# Substitutions in a minibinder against a restriction endonuclease

The target was a restriction endonuclease, or possibly one domain of it.

Target sequence: MDTENYGKILKEFENKASLKQAIYRNTTEIFELLKRQLSKTAGRLKHDYGVKDTSVEIDYKENNKFEAQLKFSGDMLMVSMHSNIFNFEPAHSIFQTKYIKDDPSLSYCGVIYIHNFLADSIKYNRLADEGSLIARILINRDKHFMVEGEGALDFLYQDIANNLVTEEKLTDIIERSILFCLASDLVIPPFAQIKEVTLNQKQSMLAASGYPTGKHLGYQFKAEIEQNNNI

Starting binder sequence: SSRAVELAELIVMFLLISLRDQNPSLMELYQFREALKKHRRESLARAKTERDRRTIRRLFKRAFKALEEEIARKEAEAQ

The predicted pose of the binder on its target:
């Protein structure tokens, strides 16, 4: 004979498992769409630019189900999907929105990472070479999303309540990421090191399971950082 | 011009494109303002000459003006 507490235990297990599975499915679906848009962008660049300068390599490659890359002009854009879901720090302003207040489970997100690596570090397998995290795409159970990122990507898609994924928005993110990578040879080492991940650390994080902390990938939640800097 | 100025120009350009094309919500505009403050500090730290710093200050002044005008428009609509 089941107790009331035992029934609550079963309900909580089902709720957590269902939420994780729904977010995983959504993130996987969106990652497949992102890879398609990345491949299409590579094809457009080859056709439009290849007739002007054949010495610049533009190459798309899917490394595995959860990772793809675009090589361009001595740089590499790498997109990858994390296997776990995440939540925001409790102080994050997202929790003040009606969208999250009405359903707190909508603050849980899958994560797609966008990194910049020097193309030579991947080609020659130099594990000490550092990549830069450009952006995280955070996707919830509703397929709503937001972007946390550097440069131009700080000015896009900051409102998870009102942003639904589309092909056009993913292409926009890709194009801004490429432009930022091309400009990022200006990154000054002390300033960039808190946001960089080595190739070896990148491979280790792709294999990880469990709950990350806010500092696991070298980033804080954006709203928390901005509130701390308001003086 | 230095690469610090070029990066600042790119950052400001992308803010202005987002204001024109993305119809950002008031919440997004407040987030953009904090991001723009951060990028101004970082851009000034990258600059190596006072001439470049003056150029960067001018770029961000224009960017903040455009952003504050859009915030004011959206706040008036919310009332």
């Amino acid at each position: 004979m089941d107790t009331e507490n035992y029934g609550k235990i079963l309900k909580e297990f089902e709720n957590k498992a269902s939420l994780k599975q729904a977010i995983y499915r959504n993130t996987t679906e969106i990652f497949e769409l992102l890879k398609r848009q990345l491949s299409k962008t590579a094809g457009r660049l080859k056709h439009d630019y290849g007739v002007k300068d054949t010495s610049v390599e533009i190459d798309y490659k899917e490394n595995n189900k959860f990772e793809a890359q675009l090589k361009f002009s001595g740089d590499m854009l790498m997109v990858s999907m994390h296997s776990n879901i995440f939540n925001f720090e409790p102080a994050h302003s997202i929790f003040q929105t009606k969208y999250i207040k009405d359903d707190p489970s909508l603050s849980y997100c899958g994560v797609i990472y966008i990194h910049n690596f020097l193309a030579d570090s991947i080609k020659y397998n130099r594990l000490a070479d550092e990549g830069s995290l450009i952006a995280r795409i955070l996707i919830n159970r509703d397929k709503h999303f937001m972007v946390e990122g550097e440069g131009a990507l700080d000015f896009l898609y900051q409102d998870i309540a009102n942003n639904l994924v589309t092909e056009e928005k993913l292409t926009d993110i890709i194009e801004r990421s490429i432009l930022f990578c091309l400009a990022s040879d200006l990154v000054i080492p002390p300033f960039a090191q808190i946001k960089e991940v080595t190739l070896n650390q990148k491979q280790s994080m792709l294999a990880a399971s469990g709950y990350p902390t806010g500092k696991h990938l070298g980033y804080q939640f954006k709203a928390e950082i901005e509130q701390n800097n308001n003086i | 011009s230095s690469r610090a100025v070029e990066l600042a120009e790119l950052i400001v350009m992308f803010l202005l494109i987002s204001l024109r094309d993305q119809n950002p919500s008031l919440m997004e505009l407040y987030q953009f303002r904090e991001a723009l403050k951060k990028h101004r500090r970082e851009s000034l730290a990258r600059a190596k000459t006072e001439r470049d710093r003056r150029t960067i200050r001018r770029l961000f002044k224009r960017a903040f003006k455009a952003l504050e005008e859009e915030i004011a428009r959206k706040e008036a609509e919310a009332q």

All structures and binding outcomes here were predicted by computation rather than measured.

## The two helices around target F155

Design 1 changed A to F at position 35 of the starting binder, which served as the first reference. In helix 2, A35 lay against target D154 and F155. The substitution was predicted to weaken binding greatly. No reliable bound arrangement emerged, suggesting that a rigid aromatic ring did not fit there.

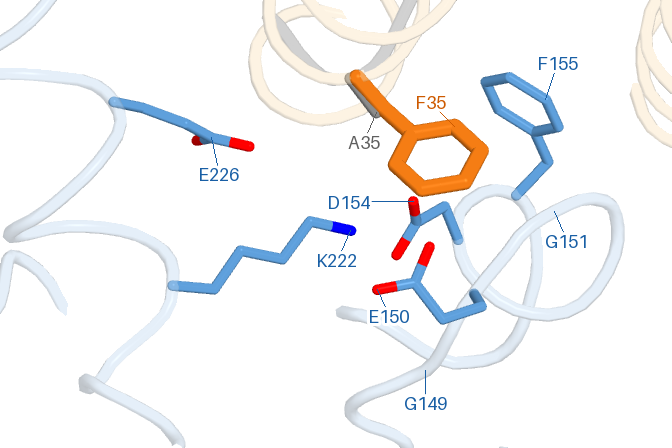
A to F at position 35, laid onto the reference pose, with the old side chain gray, the new one orange and target residues, including D154 and F155, blue. Here and below, any dashes link polar atoms that lie close in one sampled model; the text goes by what most predictions agree on, which may be fewer bonds.

Design 2 changed R to H at position 41, a helix 2 site with no lasting target contact. Predicted binding was essentially unchanged, and R41 was retained. Histidine also failed to engage the target, which probably explained the tolerance.

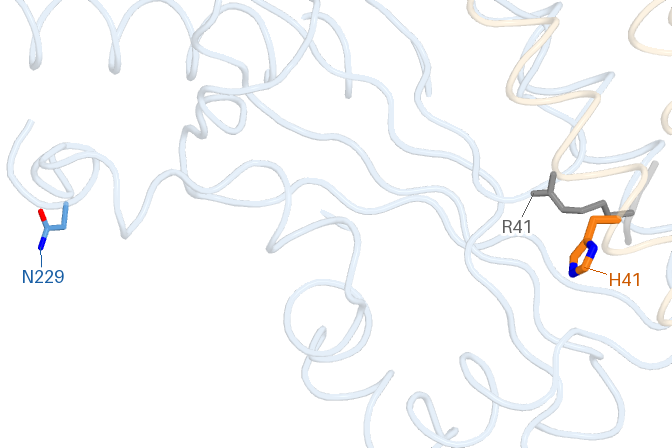
R to H at position 41, with target N229.

Design 3 substituted S to W at position 18 in helix 1. The serine rested on target F155 and hydrogen-bonded to its backbone and to target R176. Binding was predicted to be much weaker, and the complex could not be modelled with confidence. Tryptophan probably crowded a site where a small hydroxyl group could approach the target backbone.

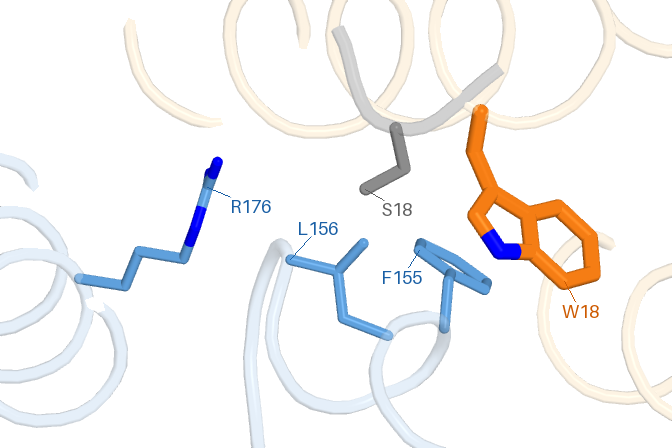
S to W at position 18, with target F155, L156 and R176.

Design 4 changed H to T at position 39 in helix 2, where histidine hydrogen-bonded to target D154 and touched F155. This was predicted to weaken binding sharply. No dependable placement was found, perhaps because the shorter threonine could not maintain contacts on which the starting binder relied.

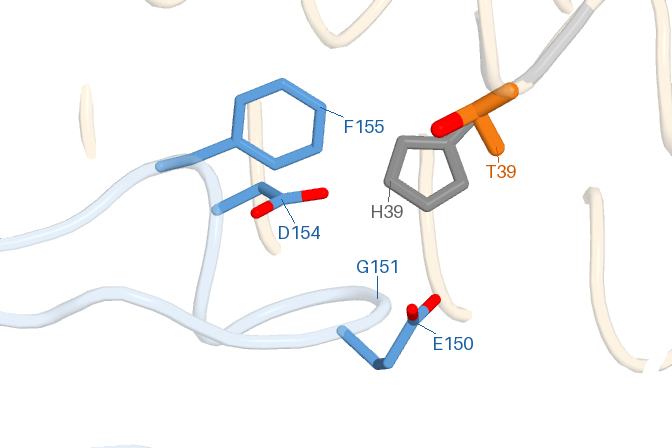
H to T at position 39, laid onto the reference pose, with target E150, G151, D154 and F155.

Design 5 changed E to R at position 6, where the helix 1 glutamate had no steady partner on the target. The substitution was predicted to strengthen binding, and this design became the reference. Arginine had no steady partner in this model either, so direct contacts did not explain the gain. A more favorable long-range charge interaction was one possibility.

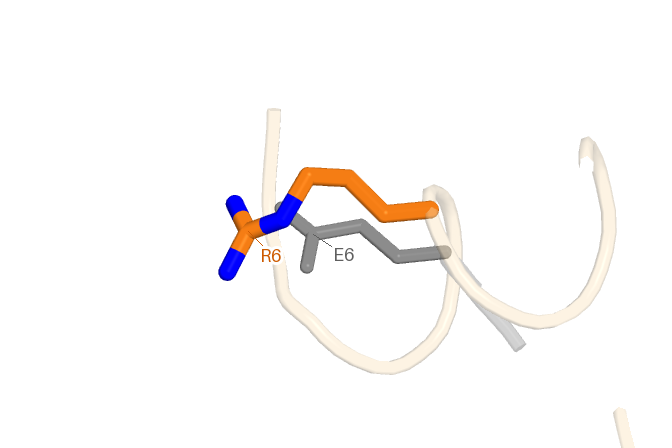
E to R at position 6, with no target residue near enough to be drawn.

## Helix 2 along target residues 151 to 163

Design 6 substituted E to I at position 28. The glutamate lay against target Q158 and D159, hydrogen-bonding to their backbones and to N163, with its negative charge close to that of D159. Binding was predicted to strengthen greatly, and the design, carrying R6 and I28, became the reference.

Isoleucine kept the packing against target Q158 and D159 without the hydrogen bonds. Relief of charge repulsion, together with the lower cost of burying a nonpolar group, probably outweighed their loss. Helix 1 contacts shifted too: binder I11 traded target F155 for A152, binder F14 gained target L153 and L156 but lost a backbone hydrogen bond to R176, and binder S18 stopped packing against target F155.

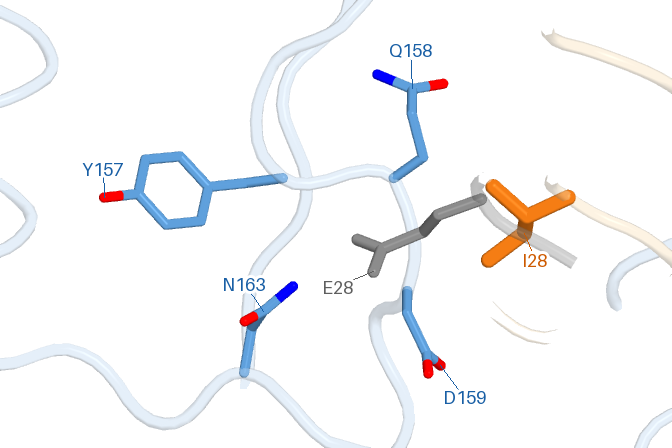
E to I at position 28, with target Y157, Q158, D159 and N163.

Design 7 changed H to D at position 39. In this reference, histidine touched target G151, D154 and F155 and hydrogen-bonded to D154. The prediction was weaker binding, so H39 stayed. Aspartate only grazed target G151 and F155, and binder F14 lost target L153 and L156. The shorter side chain probably gave up useful contact while bringing a like charge near target D154.

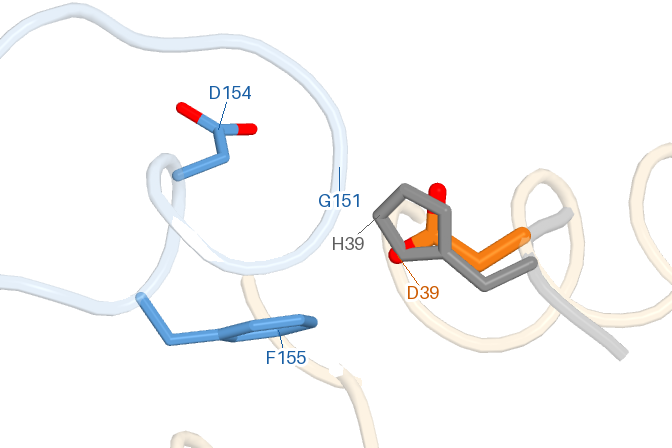
H to D at position 39, with target G151, D154 and F155.

## Helix 1 and the patch around target A152 and L179

Design 8 changed F to I at position 14, whose ring nestled among target A152, L153, L156, R176 and L179. This was predicted to weaken binding greatly. Isoleucine retained A152, L156 and R176 but missed L153 and L179. Binder R3 gained packing and a salt bridge with target D185, and binder I11 reached target G151, without making up the difference. A smaller, branched side chain apparently could not span the patch as the flat ring had.

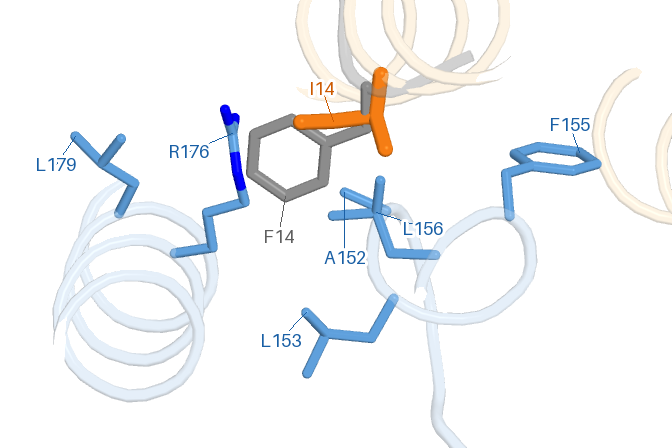
F to I at position 14, with target A152, L153, L156, R176 and L179.

Design 9 substituted L to G at position 10, where leucine covered target A152, L179 and F180. Predicted binding fell steeply, and no convincing complex was obtained. Removing the side chain probably left this hydrophobic surface uncovered, and the flexibility of glycine may also have destabilized the helix.

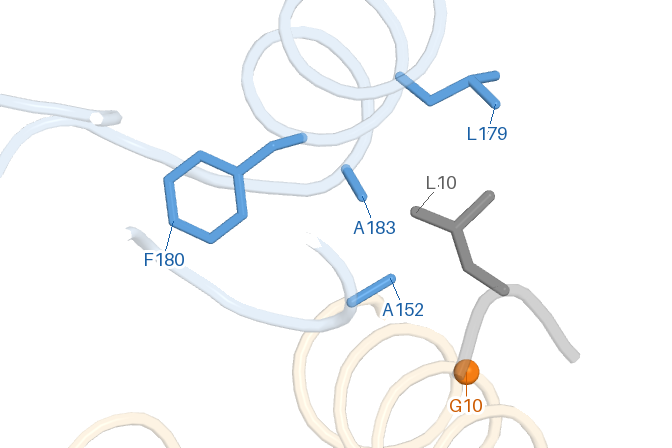
L to G at position 10, with target A152, L179, F180 and A183.

Design 10 changed F to W at position 14, enlarging the ring that contacted target A152, L153, L156, R176 and L179. Much weaker binding was predicted. Tryptophan kept A152, R176 and L179 but lost L153 and L156, although binder R3 and S18 gained packing against target D185 and F155, respectively. Since both smaller and larger hydrophobic residues fared badly, the site seemed to select for the shape of phenylalanine.

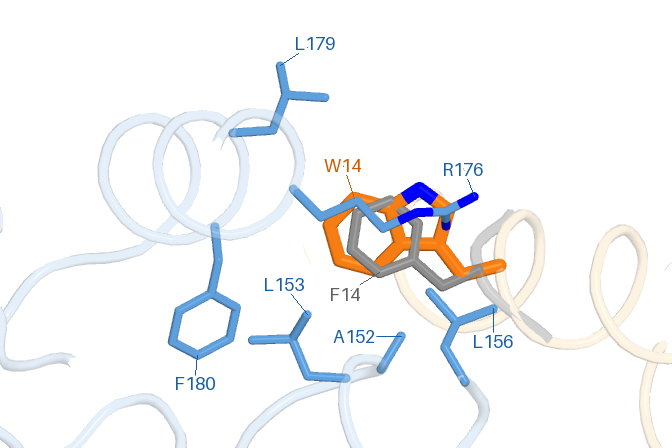
F to W at position 14, with target A152, L153, L156, R176, L179 and F180.

Design 11 changed L to V at position 10, shortening the side chain that met target A152, L179 and F180. The substitution was predicted to weaken binding, leaving design 6 as the reference. Valine touched target A183 instead, while binder F14 lost target L153 and L156 and binder R3 gained packing and a salt bridge with target D185. Valine cost less than glycine, suggesting that some nonpolar bulk helped but that the patch called for the reach of leucine.

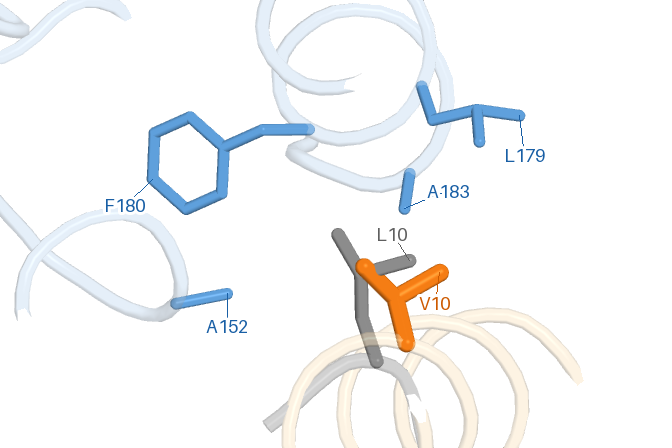
L to V at position 10, with target A152, L179, F180 and A183.

## Side chains facing target D154, F155 and R176

Design 12 substituted A to K at position 35, where alanine now contacted only target F155. Binding was predicted to strengthen, and K35 joined R6 and I28 in the new reference. Lysine lay along target D154 and F155, formed a salt bridge with D154, and hydrogen-bonded to the D154 backbone and to Q158. Size alone therefore seemed not to explain the phenylalanine result in design 1. A flexible chain could probably bend along the surface and deliver its positive charge to the aspartate, whereas a rigid ring could do neither.

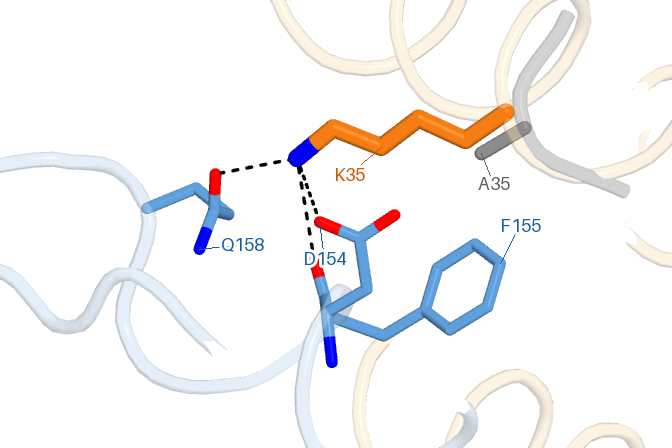
A to K at position 35, with target D154, F155 and Q158.

Design 13 changed H to T at position 39 in this new background, where histidine still touched target G151, D154 and F155 and hydrogen-bonded to D154. Predicted binding stayed about the same, and H39 was kept. Threonine merely brushed target G151 and F155. Elsewhere, binder R6 hydrogen-bonded to the backbone of target A183, binder I11 and I17 gained target F155 and R176, respectively, and binder F14 lost target L153.

The same substitution had been very costly in design 4. The intervening changes may have reduced the dependence on H39, plausibly because K35 also held target D154, but no design isolated that effect from those of R6 and I28.

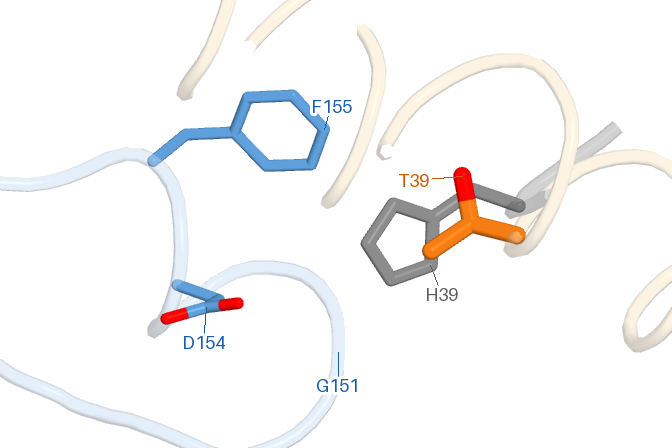
H to T at position 39, with target G151, D154 and F155.

Design 14 changed L to I at position 36, a helix 2 residue in marginal contact with target F155. No appreciable change in binding was predicted, and the reference stood. Isoleucine settled against target F155, as did binder I11. Other binder residues already surrounded that ring, so further packing may have added little.

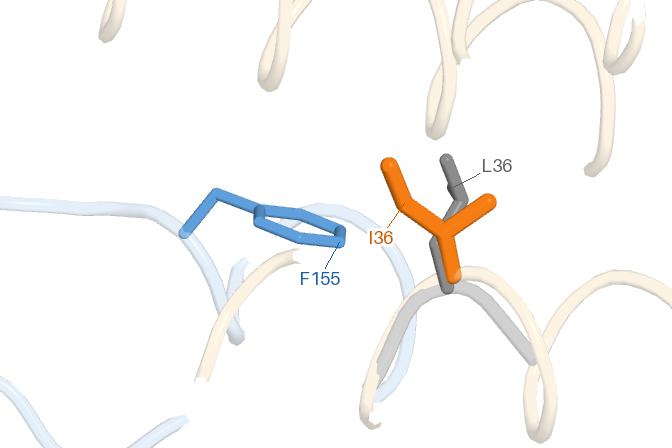
L to I at position 36, with target F155.

Design 15 substituted I to H at position 17 in helix 1, where isoleucine only skimmed target R176. It was predicted neither to strengthen nor to weaken binding noticeably, and was not carried forward. Histidine packed against target R176 and hydrogen-bonded to it, while binder R6 gained a hydrogen bond to the backbone of target A183. These bonds may simply have replaced similar ones to water.

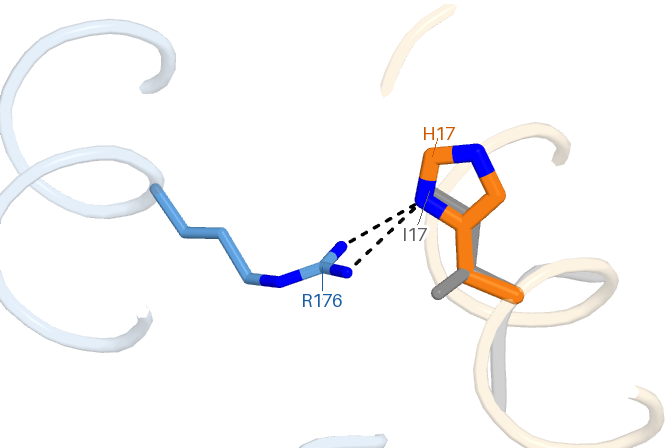
I to H at position 17, with target R176.

## The whole interface

The best of the series was design 12, which combined E to R at position 6, E to I at position 28 and A to K at position 35. It was predicted to bind much more strongly than the starting binder, through a confidently modelled interface. In the final model, binder R6 formed a salt bridge with target D185, a contact not seen in design 5.

Final binder sequence: SSRAVRLAELIVMFLLISLRDQNPSLMILYQFREKLKKHRRESLARAKTERDRRTIRRLFKRAFKALEEEIARKEAEAQ

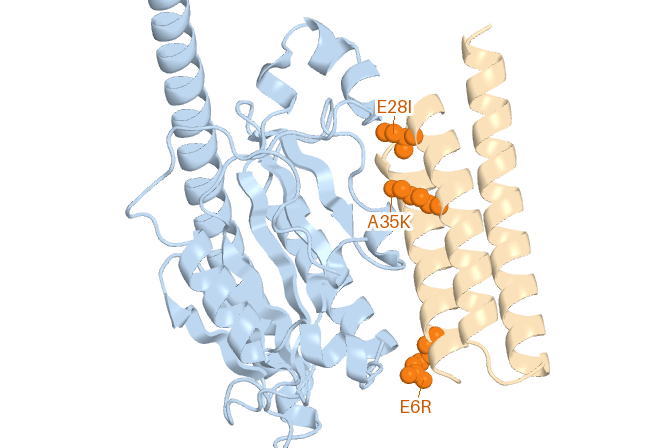
The whole final complex, with the target pale blue, the binder pale orange and the side chains that differ from the start as orange spheres.

On binder helix 1, the predictions favored closely fitted hydrophobic residues: leucine at position 10 against target A152, L179 and F180, and phenylalanine at position 14 across target A152, L153, L156, R176 and L179. They also preferred a small hydrogen-bonding serine at position 18 and arginine over glutamate at position 6.

On helix 2, they favored uncharged isoleucine at position 28 beside target D159 and a flexible, positive lysine at position 35 beside target D154. Histidine was the safest choice at position 39, although its importance depended on the background. The substitutions tried at positions 17, 36 and 41 made little difference, even when they added contacts. The predictions argued against bulky rings at positions 18 and 35, shorter side chains at position 10, resizing position 14, and acidic residues facing the target's aspartates.